Scientist: How does a small protein grip a surface that combines an acidic loop, exposed aromatic rings and charged helices? That is the problem posed by this site on a YbjN domain-containing protein from Actinomyces.

The target sequence is: MAPFPFLGRAPKPDEPDPLVPTPISQQRLIDLFRRQDWHYFIDSDGDLGGQWDDVTFYFFITGSDDELLVIRSQYPGTVDPARVGTVRDVLEDSHRRRPFPKSWYRMDDEGQIRVMASNAFDCEMGATDDQLLQHVRCSIGTSLTLYESMDKALGR

The starting design, a 92-residue minibinder, is: MKYILEAVGYRNYNIEDIQNNPIFKEFDDEDEAKELYKEVIEDIKETLEELGLEYNSDEQYSDDDEVIDFITIEAYDDGEWSILADVILLKR

Here is the predicted structure of the unmutated complex.
């Protein structure tokens, strides 16, 4: 809704230069999400998450110096193990066509398949706000594309 | 051919001093890589046991032939199961 672009204007005297990379942090992500008017939550463990198309994404800042951004999600359903061949075909096709996301599956305690996706970004030299937002949008978009392909393959 | 051990811990679960976080090591020898892979996982489990935390380790499955082994460890903290670490053994 807020159509006014951040692009192309000079920073105000009291603002950080948006073209200079700075260290990443959870608070920076929260500030970005607020500026985008995106809904987010902080769970009881203090983890930052949000929901897109009914898929929950978690955003982790980790690494020895808080330099790694890991964005992780799970397909919002279970898959019958008899369909594991279909699951593997979807994951293989996604990896063949696109560099993102990394994807895999696991068996839950009830013997059902859960499909997982993630992307990791090494921000050792910091990141600009535009770079961070690009990482987030890429991870969400590519993961949702994978999950849409899973729905189609499973007849959902 | 190179073998790569990657381990990533997730700090936001208030679990301190995961000794293997992060790890990126290359090996020429597969058996050496597999040995360290097992040692890293055992070290994480020992740390969790010393802290008195419940945990699960779950095998992860990938279509990528470069992935040899992949384990995710979750810990139970403050009423929730949360991801603690991903430990991955690759060949390249």
């Amino acid at each position: 809704m807020a159509p006014f672009p951040f692009l192309g204007r000079a920073p105000k005297p009291d603002e950080p230069d948006p073209l200079v990379p700075t260290p990443i942090s959870q608070q920076r992500l929260i500030d970005l999400f607020r500026r985008q008017d995106w809904h987010y939550f902080i769970d009881s463990d203090g983890d930052l998450g949000g929901q897109w198309d009914d898929v929950t994404f978690y955003f982790f800042i980790t690494g020895s110096d808080d330099e790694l951004l890991v964005i992780r999600s799970q397909y919002p359903g279970t898959v019958d193990p008899a369909r594991v061949g279909t699951v593997r075909d979807v994951l293989e096709d996604s990896h063949r066509r696109r560099p993102f996301p990394k994807s895999w599956y696991r068996m839950d305690d009830e013997g059902q398949i859960r499909v997982m996706a993630s992307n990791a970004f090494d921000c050792e030299m910091g990141a600009t706000d535009d770079q961070l937002l690009q990482h987030v949008r890429c991870s969400i978009g590519t993961s949702l594309t994978l999950y849409e392909s899973m729905d189609k393959a499973l007849g959902r | 051919m190179k073998y790569i051990l990657e381990a990533v811990g997730y700090r936001n679960y208030n679990i301190e001093d995961i000794q293997n976080n992060p790890i990126f090591k290359e090996f020429d020898d597969e058996d050496e890589a597999k040995e360290l892979y097992k040692e890293v996982i055992e070290d994480i489990k020992e740390t969790l046991e010393e802290l008195g935390l419940e945990y699960n380790s779950d095998e992860q499955y990938s279509d990528d032939d470069e992935v040899i082994d992949f384990i995710t460890i979750e810990a139970y903290d403050d009423g929730e199961w949360s991801i603690l670490a991903d430990v991955i053994l690759l060949k390249r």

Colleague: The structures here are model-generated, and every binding effect is predicted from them rather than measured. Each mutant is compared with the working design, the best binder so far.

Scientist: Does Asn12 to Tyr make it a weaker binder?

Colleague: Yes, it is predicted to be weaker. The binder's loop residue Asn12 only grazes the target's Asp45, and tyrosine finds no lasting partner. The binder's Asp58 also ends up near the target's Asp109, and that repulsion may contribute.

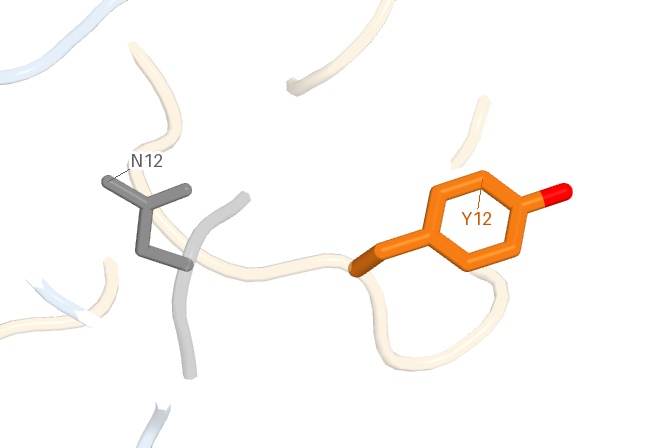
Asn12 to Tyr, with the old binder laid onto the new pose and no target residue near enough to draw; close-ups show old side chains gray, new ones orange and target residues blue. The close-ups each come from a single predicted structure, whose polar contacts are dashed; the discussion ignores those that don't recur across predictions.

Scientist: After Phe70 to Ile, does the binder attach better?

Colleague: No, far less well in the prediction. Phe70, on the binder's fourth strand, rests against the target's Trp104. With isoleucine there is no reliable pose, perhaps because a short, branched side chain cannot cover the indole as a flat ring does.

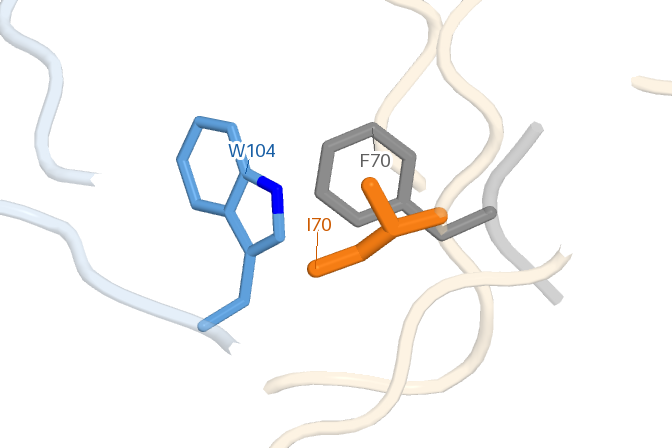
Phe70 to Ile, with the target's Trp104.

Scientist: Say what Tyr61 to Trp plus Asp77 to Trp does to the interaction.

Colleague: The pair is predicted to loosen it greatly. The binder's loop residue Tyr61 lies against the target's Tyr105, and their backbones share a hydrogen bond. Asp77, on the fourth strand, sits near the like-charged target Asp45. Removing that repulsion sounds helpful, but no convincing complex emerges, and either bulky tryptophan could be responsible.

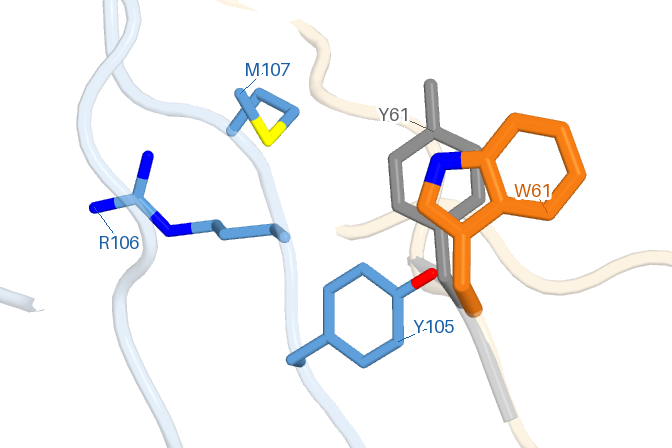
Tyr61 to Trp, with the target's Tyr105, Arg106 and Met107.

Scientist: What is the expected effect of Tyr13 to Glu?

Colleague: Essentially no effect on binding is expected. The binder's Tyr13, in a loop, leans on the target's Asp45, whereas glutamate holds no consistent contact. That packing seems dispensable here, and the working design stays unchanged.

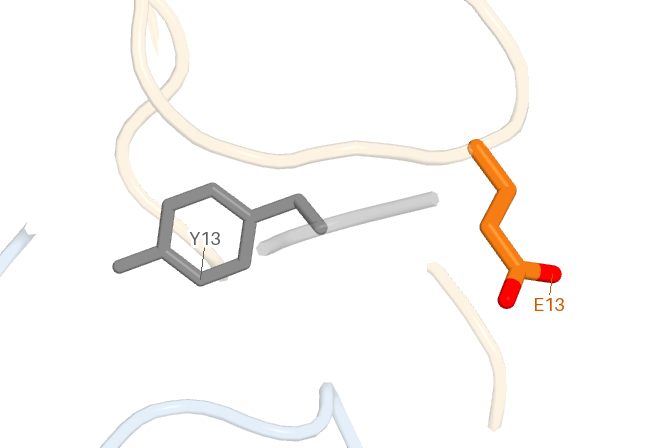
Tyr13 to Glu, with the old binder laid onto the new pose and no target residue within drawing range.

Scientist: Is the Tyr10 to Met mutant a weaker binder?

Colleague: Yes, much weaker by prediction. Tyr10, on the binder's first strand, sits against the target's hydrophobic Phe60 and Val70. Methionine is hydrophobic too, yet the model cannot place this mutant with confidence. The patch may need tyrosine's rigid shape as well as a greasy surface.

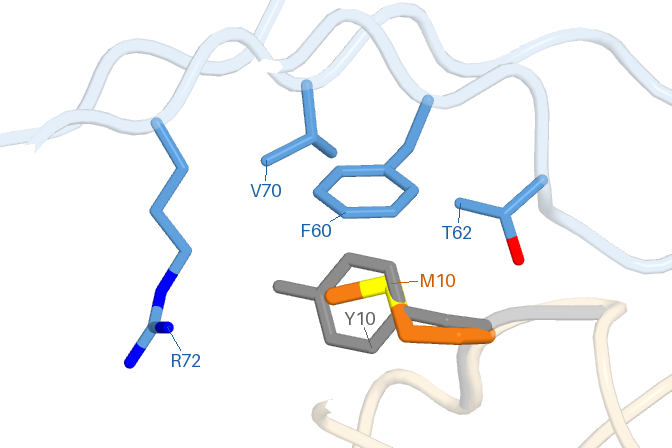
Tyr10 to Met, laid onto the earlier pose, with the target's Phe60, Thr62, Val70 and Arg72.

Scientist: Does Gln60 to Phe help the binder attach?

Colleague: No, the modelled attachment is far poorer. The binder's loop residue Gln60 hydrogen-bonds to the target's Trp104 and packs against both it and Arg106. A phenyl ring cannot make a side-chain hydrogen bond and takes more room, either of which might explain why the pose becomes uncertain.

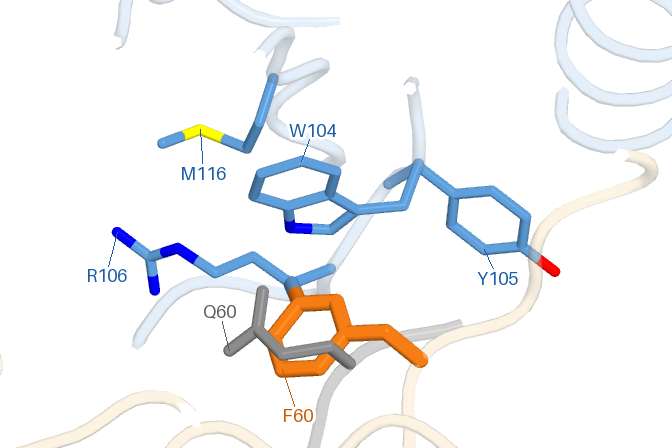
Gln60 to Phe, with the target's Trp104, Tyr105, Arg106 and Met116.

Scientist: What do Tyr13 to Ser and Glu80 to Arg together do to the interaction?

Colleague: They loosen it sharply in the model. Besides shrinking the ring that meets the target's Asp45, this replaces Glu80, on the binder's fifth strand, which hydrogen-bonds to the target's Ser44 but lies near its acidic Asp43 and Asp45. Arginine looks complementary, yet no dependable pose results. Position 13 tolerates glutamate, which casts some suspicion on the arginine, but neither mutation is isolated.

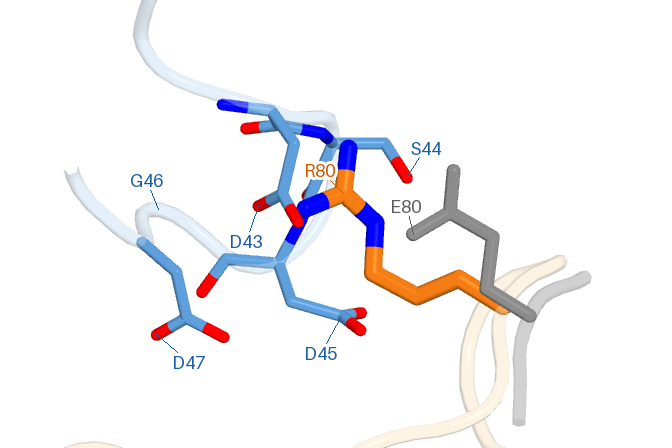
Glu80 to Arg, laid onto the earlier pose, with the target's Asp43, Ser44, Asp45, Gly46 and Asp47.

Scientist: What should I expect from Glu6 to Arg with Tyr10 to Phe?

Colleague: Expect greatly diminished binding. Both lie on the binder's first strand. Glu6 has no regular target partner, and phenylalanine keeps the ring that meets the target's Phe60 and Val70, dropping only the hydroxyl. Still, the placement becomes unreliable. The charge reversal or the missing hydroxyl could be the cause.

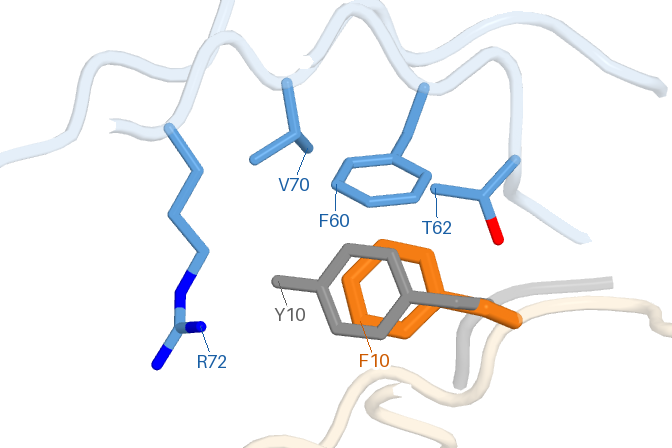
Tyr10 to Phe, laid onto the earlier pose, with the target's Phe60, Thr62, Val70 and Arg72.

Scientist: Do Gly9 to Pro and Arg11 to Lys weaken the binder?

Colleague: Yes, the predicted weakening is large, with no trustworthy pose. Gly9, on the binder's first strand, makes a backbone hydrogen bond to the target's Thr62, while Arg11, in the following loop, has no stable contact. Proline restricts the backbone and lacks an amide hydrogen, so it is a plausible culprit, though lysine cannot be cleared.

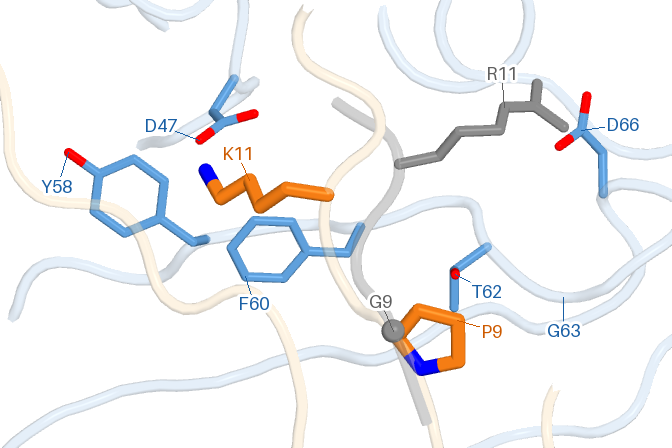
Gly9 to Pro and Arg11 to Lys, laid onto the earlier pose, with the target's Asp47, Tyr58, Phe60, Thr62, Gly63 and Asp66.

Scientist: With Arg11 to Tyr, does it attach better than before?

Colleague: No, it is predicted to attach far less well, and its position is uncertain. The contacts do not explain this, since the binder's Arg11 has no steady partner at this stage. Losing a positive charge near an acidic surface is one possibility.

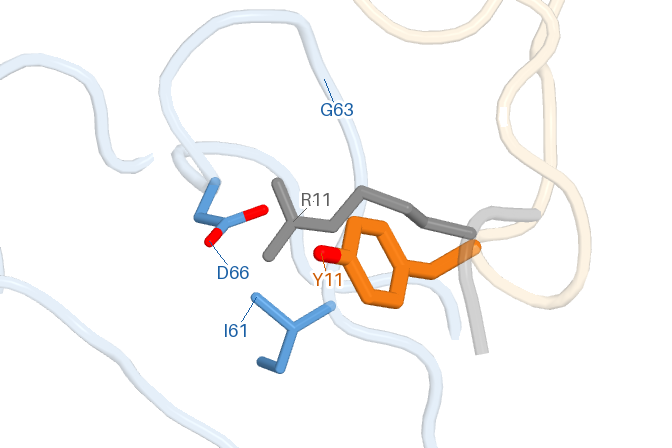
Arg11 to Tyr, with the target's Ile61, Gly63 and Asp66.

Scientist: Tell me what Tyr10 to His with Glu80 to Gly does to the interaction.

Colleague: The computed interaction is much looser, without a credible pose. Histidine offers a smaller, more polar ring to the target's Phe60 and Val70. Glycine removes the repulsion from the target's Asp43 and Asp45, but also the side chain that can bond to Ser44, and it may make the binder's strand floppier. Their effects cannot be separated.

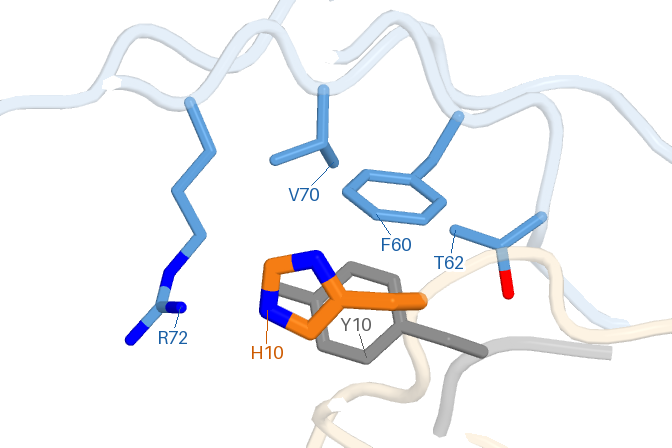
Tyr10 to His, laid onto the earlier pose, with the target's Phe60, Thr62, Val70 and Arg72.

Scientist: What is the expected effect of Glu59 to Tyr?

Colleague: It is expected to diminish binding. Glu59, on the binder's third strand, just brushes the target's Arg106, and the mutant has no well-defined pose. Such a light contact explains little, though the acid may supply some attraction at a distance.

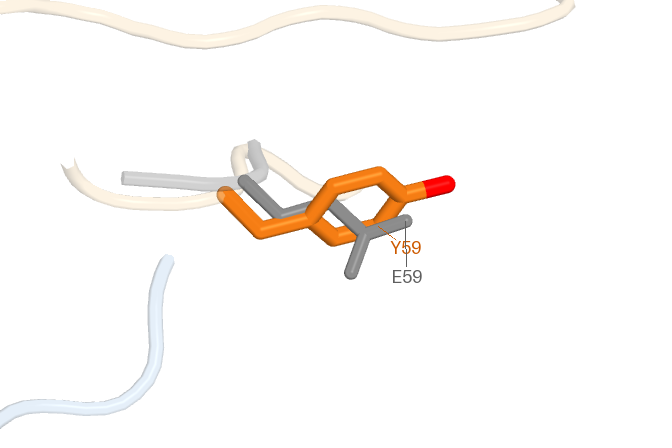
Glu59 to Tyr, with no target residue close enough to draw.

Scientist: Do Asp63 to Val and Ile83 to Val make a weaker binder?

Colleague: Not weaker; predicted to be stronger, in fact. The binder's loop residue Asp63 lies against Leu91 and Glu92 on a target helix and hydrogen-bonds to His95. Valine keeps that packing and adds the target's Arg88, while the binder's Asp64 takes over the bond to His95. A nonpolar group plausibly suits a leucine and a glutamate better than an acid does. On the fifth strand, Val83 meets the target's Phe60 and Arg72 just as isoleucine does. Neither mutation can claim sole credit, and both enter the working design.

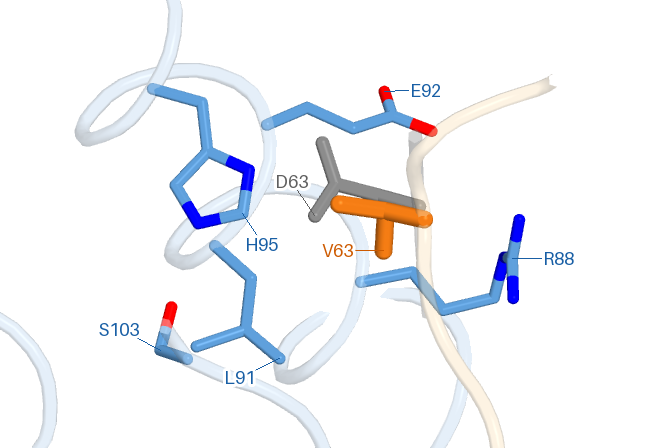
Asp63 to Val, with the target's Arg88, Leu91, Glu92, His95 and Ser103.

Scientist: Does it attach better after Tyr61 to Phe?

Colleague: No, about as before in the prediction. In the working design, Tyr61 touches the target's Tyr105, Arg106 and Met107. Phenylalanine keeps only Tyr105, backbone hydrogen bond included, and the binder's Asp64 loses its bond to the target's His95. The ring and backbone pairing seem to matter more than the hydroxyl. The working design keeps tyrosine.

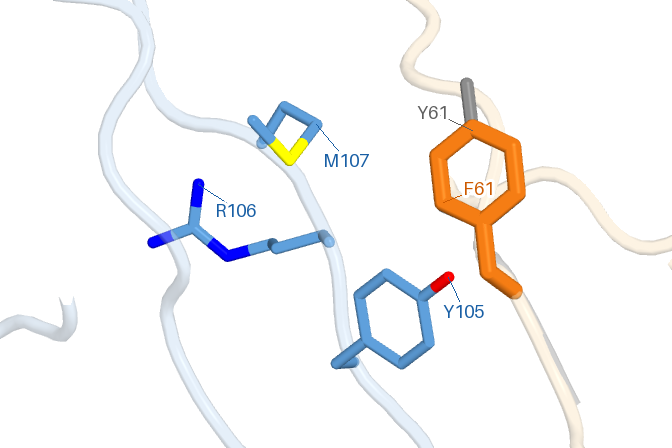
Tyr61 to Phe, with the target's Tyr105, Arg106 and Met107.

Scientist: Say what Tyr10 to Phe with Gln60 to Ile does to the interaction.

Colleague: It is predicted to loosen severely, leaving the pose in doubt. The binder loses the hydroxyl from the ring facing the target's Phe60 and Val70, and the amide that engages the target's Trp104 and Arg106. The result fits a need for a polar group at binder position 60, but Tyr10 to Phe never appears alone, so blame remains unassigned.

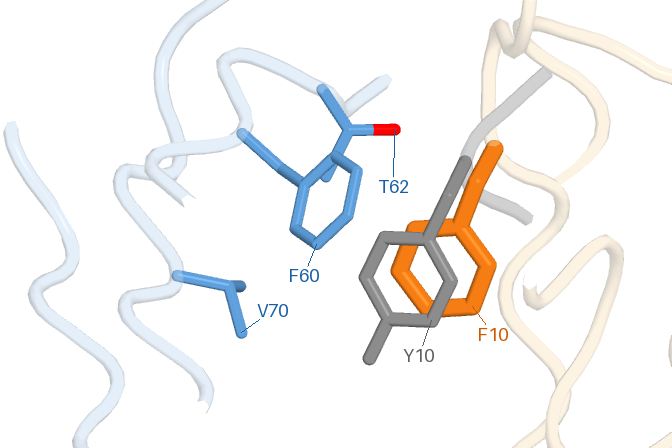
Tyr10 to Phe, laid onto the earlier pose, with the target's Phe60, Thr62 and Val70.

Scientist: What effect is expected from Asn20 to Leu with Phe70 to Trp?

Colleague: A large drop in binding is expected. The binder's loop residue Asn20 skims the target's Ser64, and leucine finds no firm contact. Trp70 still meets the target's Trp104. Elsewhere the binder's Glu80 gains packing on the target's Ser44, but its Tyr10, Pro22 and Val83 lose the target's Val70, Gly63 and Phe60, respectively. The larger ring may shift the whole binder, although leucine could contribute.

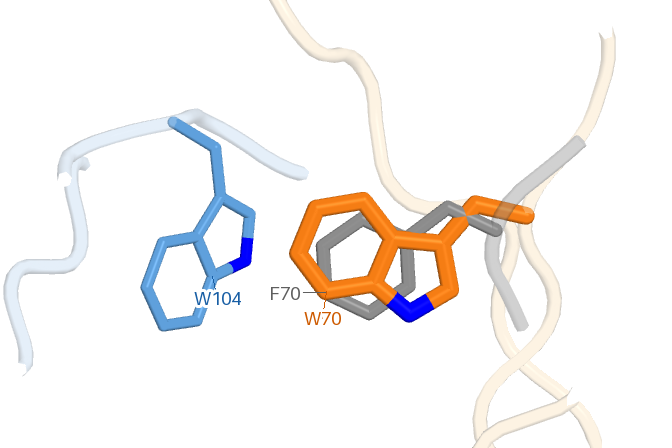
Phe70 to Trp, with the target's Trp104.

Scientist: Is the mutant with Arg11 to Tyr and Asp64 to Pro a weaker binder?

Colleague: Yes, far weaker as modelled, with no settled pose. In the current working design, Arg11 forms salt bridges with the target's Asp45 and Asp47, packs on Asp45 and hydrogen-bonds to its backbone. Tyrosine cannot pair those charges, and proline cannot replace the Asp64 side chain facing the target's His95. Arg11 to Tyr is already costly alone in the starting design, so it may be enough here.

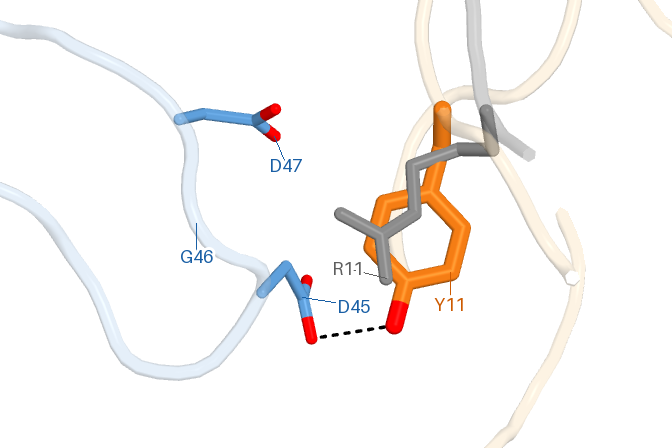
Arg11 to Tyr, with the target's Asp45, Gly46 and Asp47.

Scientist: After Asn12 to His, does the binder attach better?

Colleague: Yes, it is predicted to attach better. Asn12 has no persistent contact in the working design, whereas histidine nestles against the target's Asp45, Asp47 and Phe60 and hydrogen-bonds to Asp47. The binder's Tyr10 gains the target's Arg72, and Arg11 now packs on the target's Thr62 and bonds to it through the backbone. Given the tyrosine result at position 12, the spot seems to suit a compact ring able to donate a hydrogen bond. This mutation is kept.

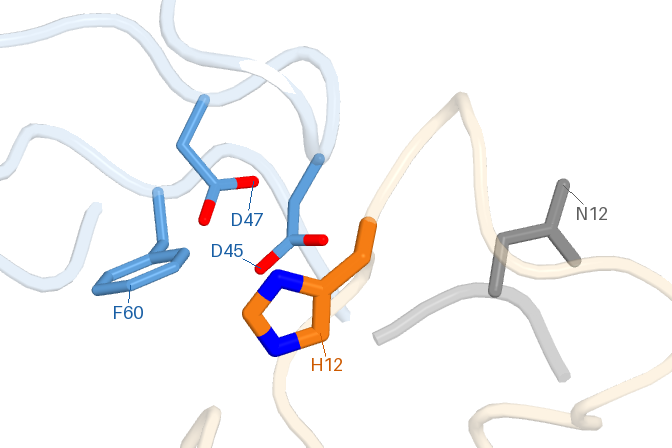
Asn12 to His, with the old binder laid onto the new pose and the target's Asp45, Asp47 and Phe60.

Scientist: Which design is best overall?

Colleague: The one carrying Asn12 to His, Asp63 to Val and Ile83 to Val. It is predicted to bind far better than the start, with a confidently modelled interface.

Its sequence is: MKYILEAVGYRHYNIEDIQNNPIFKEFDDEDEAKELYKEVIEDIKETLEELGLEYNSDEQYSVDDEVIDFITIEAYDDGEWSVLADVILLKR

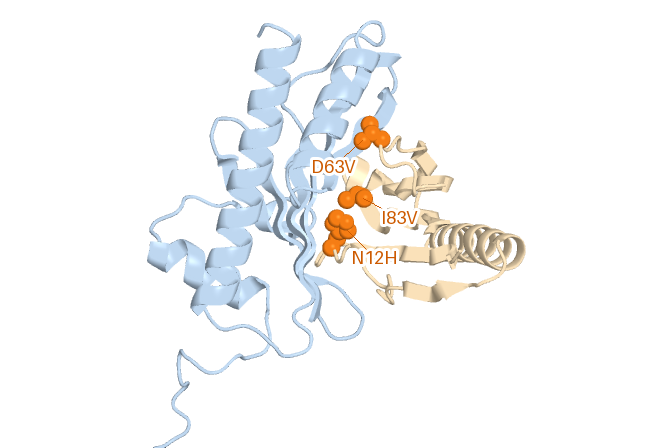
The whole final complex, with the target pale blue, the binder pale orange and the side chains that differ from the start as orange spheres.

Scientist: So what does this target want from a binder?

Colleague: Around the target's Phe60, Thr62 and Val70, the predictions favor Gly9 for its backbone hydrogen bond, Tyr10 for aromatic packing, and Arg11. Beside them, His12 links the target's Phe60 to its acidic loop, whose Asp45 also pairs with the backbone of binder residues 13 and 14. The binder's Asp86 forms a salt bridge with the target's Arg72, where Val83 packs.

At the target's Trp104 and Tyr105, they favor hydrogen-bonding Gln60, a phenyl ring at binder position 70, and tyrosine or phenylalanine at 61. Against the target's helix, they favor small, nonpolar Val63, seen only together with Val83, with Asp64 reaching the target's His95.

They disfavor methionine at binder position 10, isoleucine at 70, phenylalanine at 60, and tyrosine at 11, 12 or 59. The mutants containing new prolines or tryptophans also fare poorly, as do those replacing Asp77 or Glu80 near the acidic loop, though always with a second mutation. Above all, the predictions warn against swapping in a bulky ring merely because a position seems to make little contact.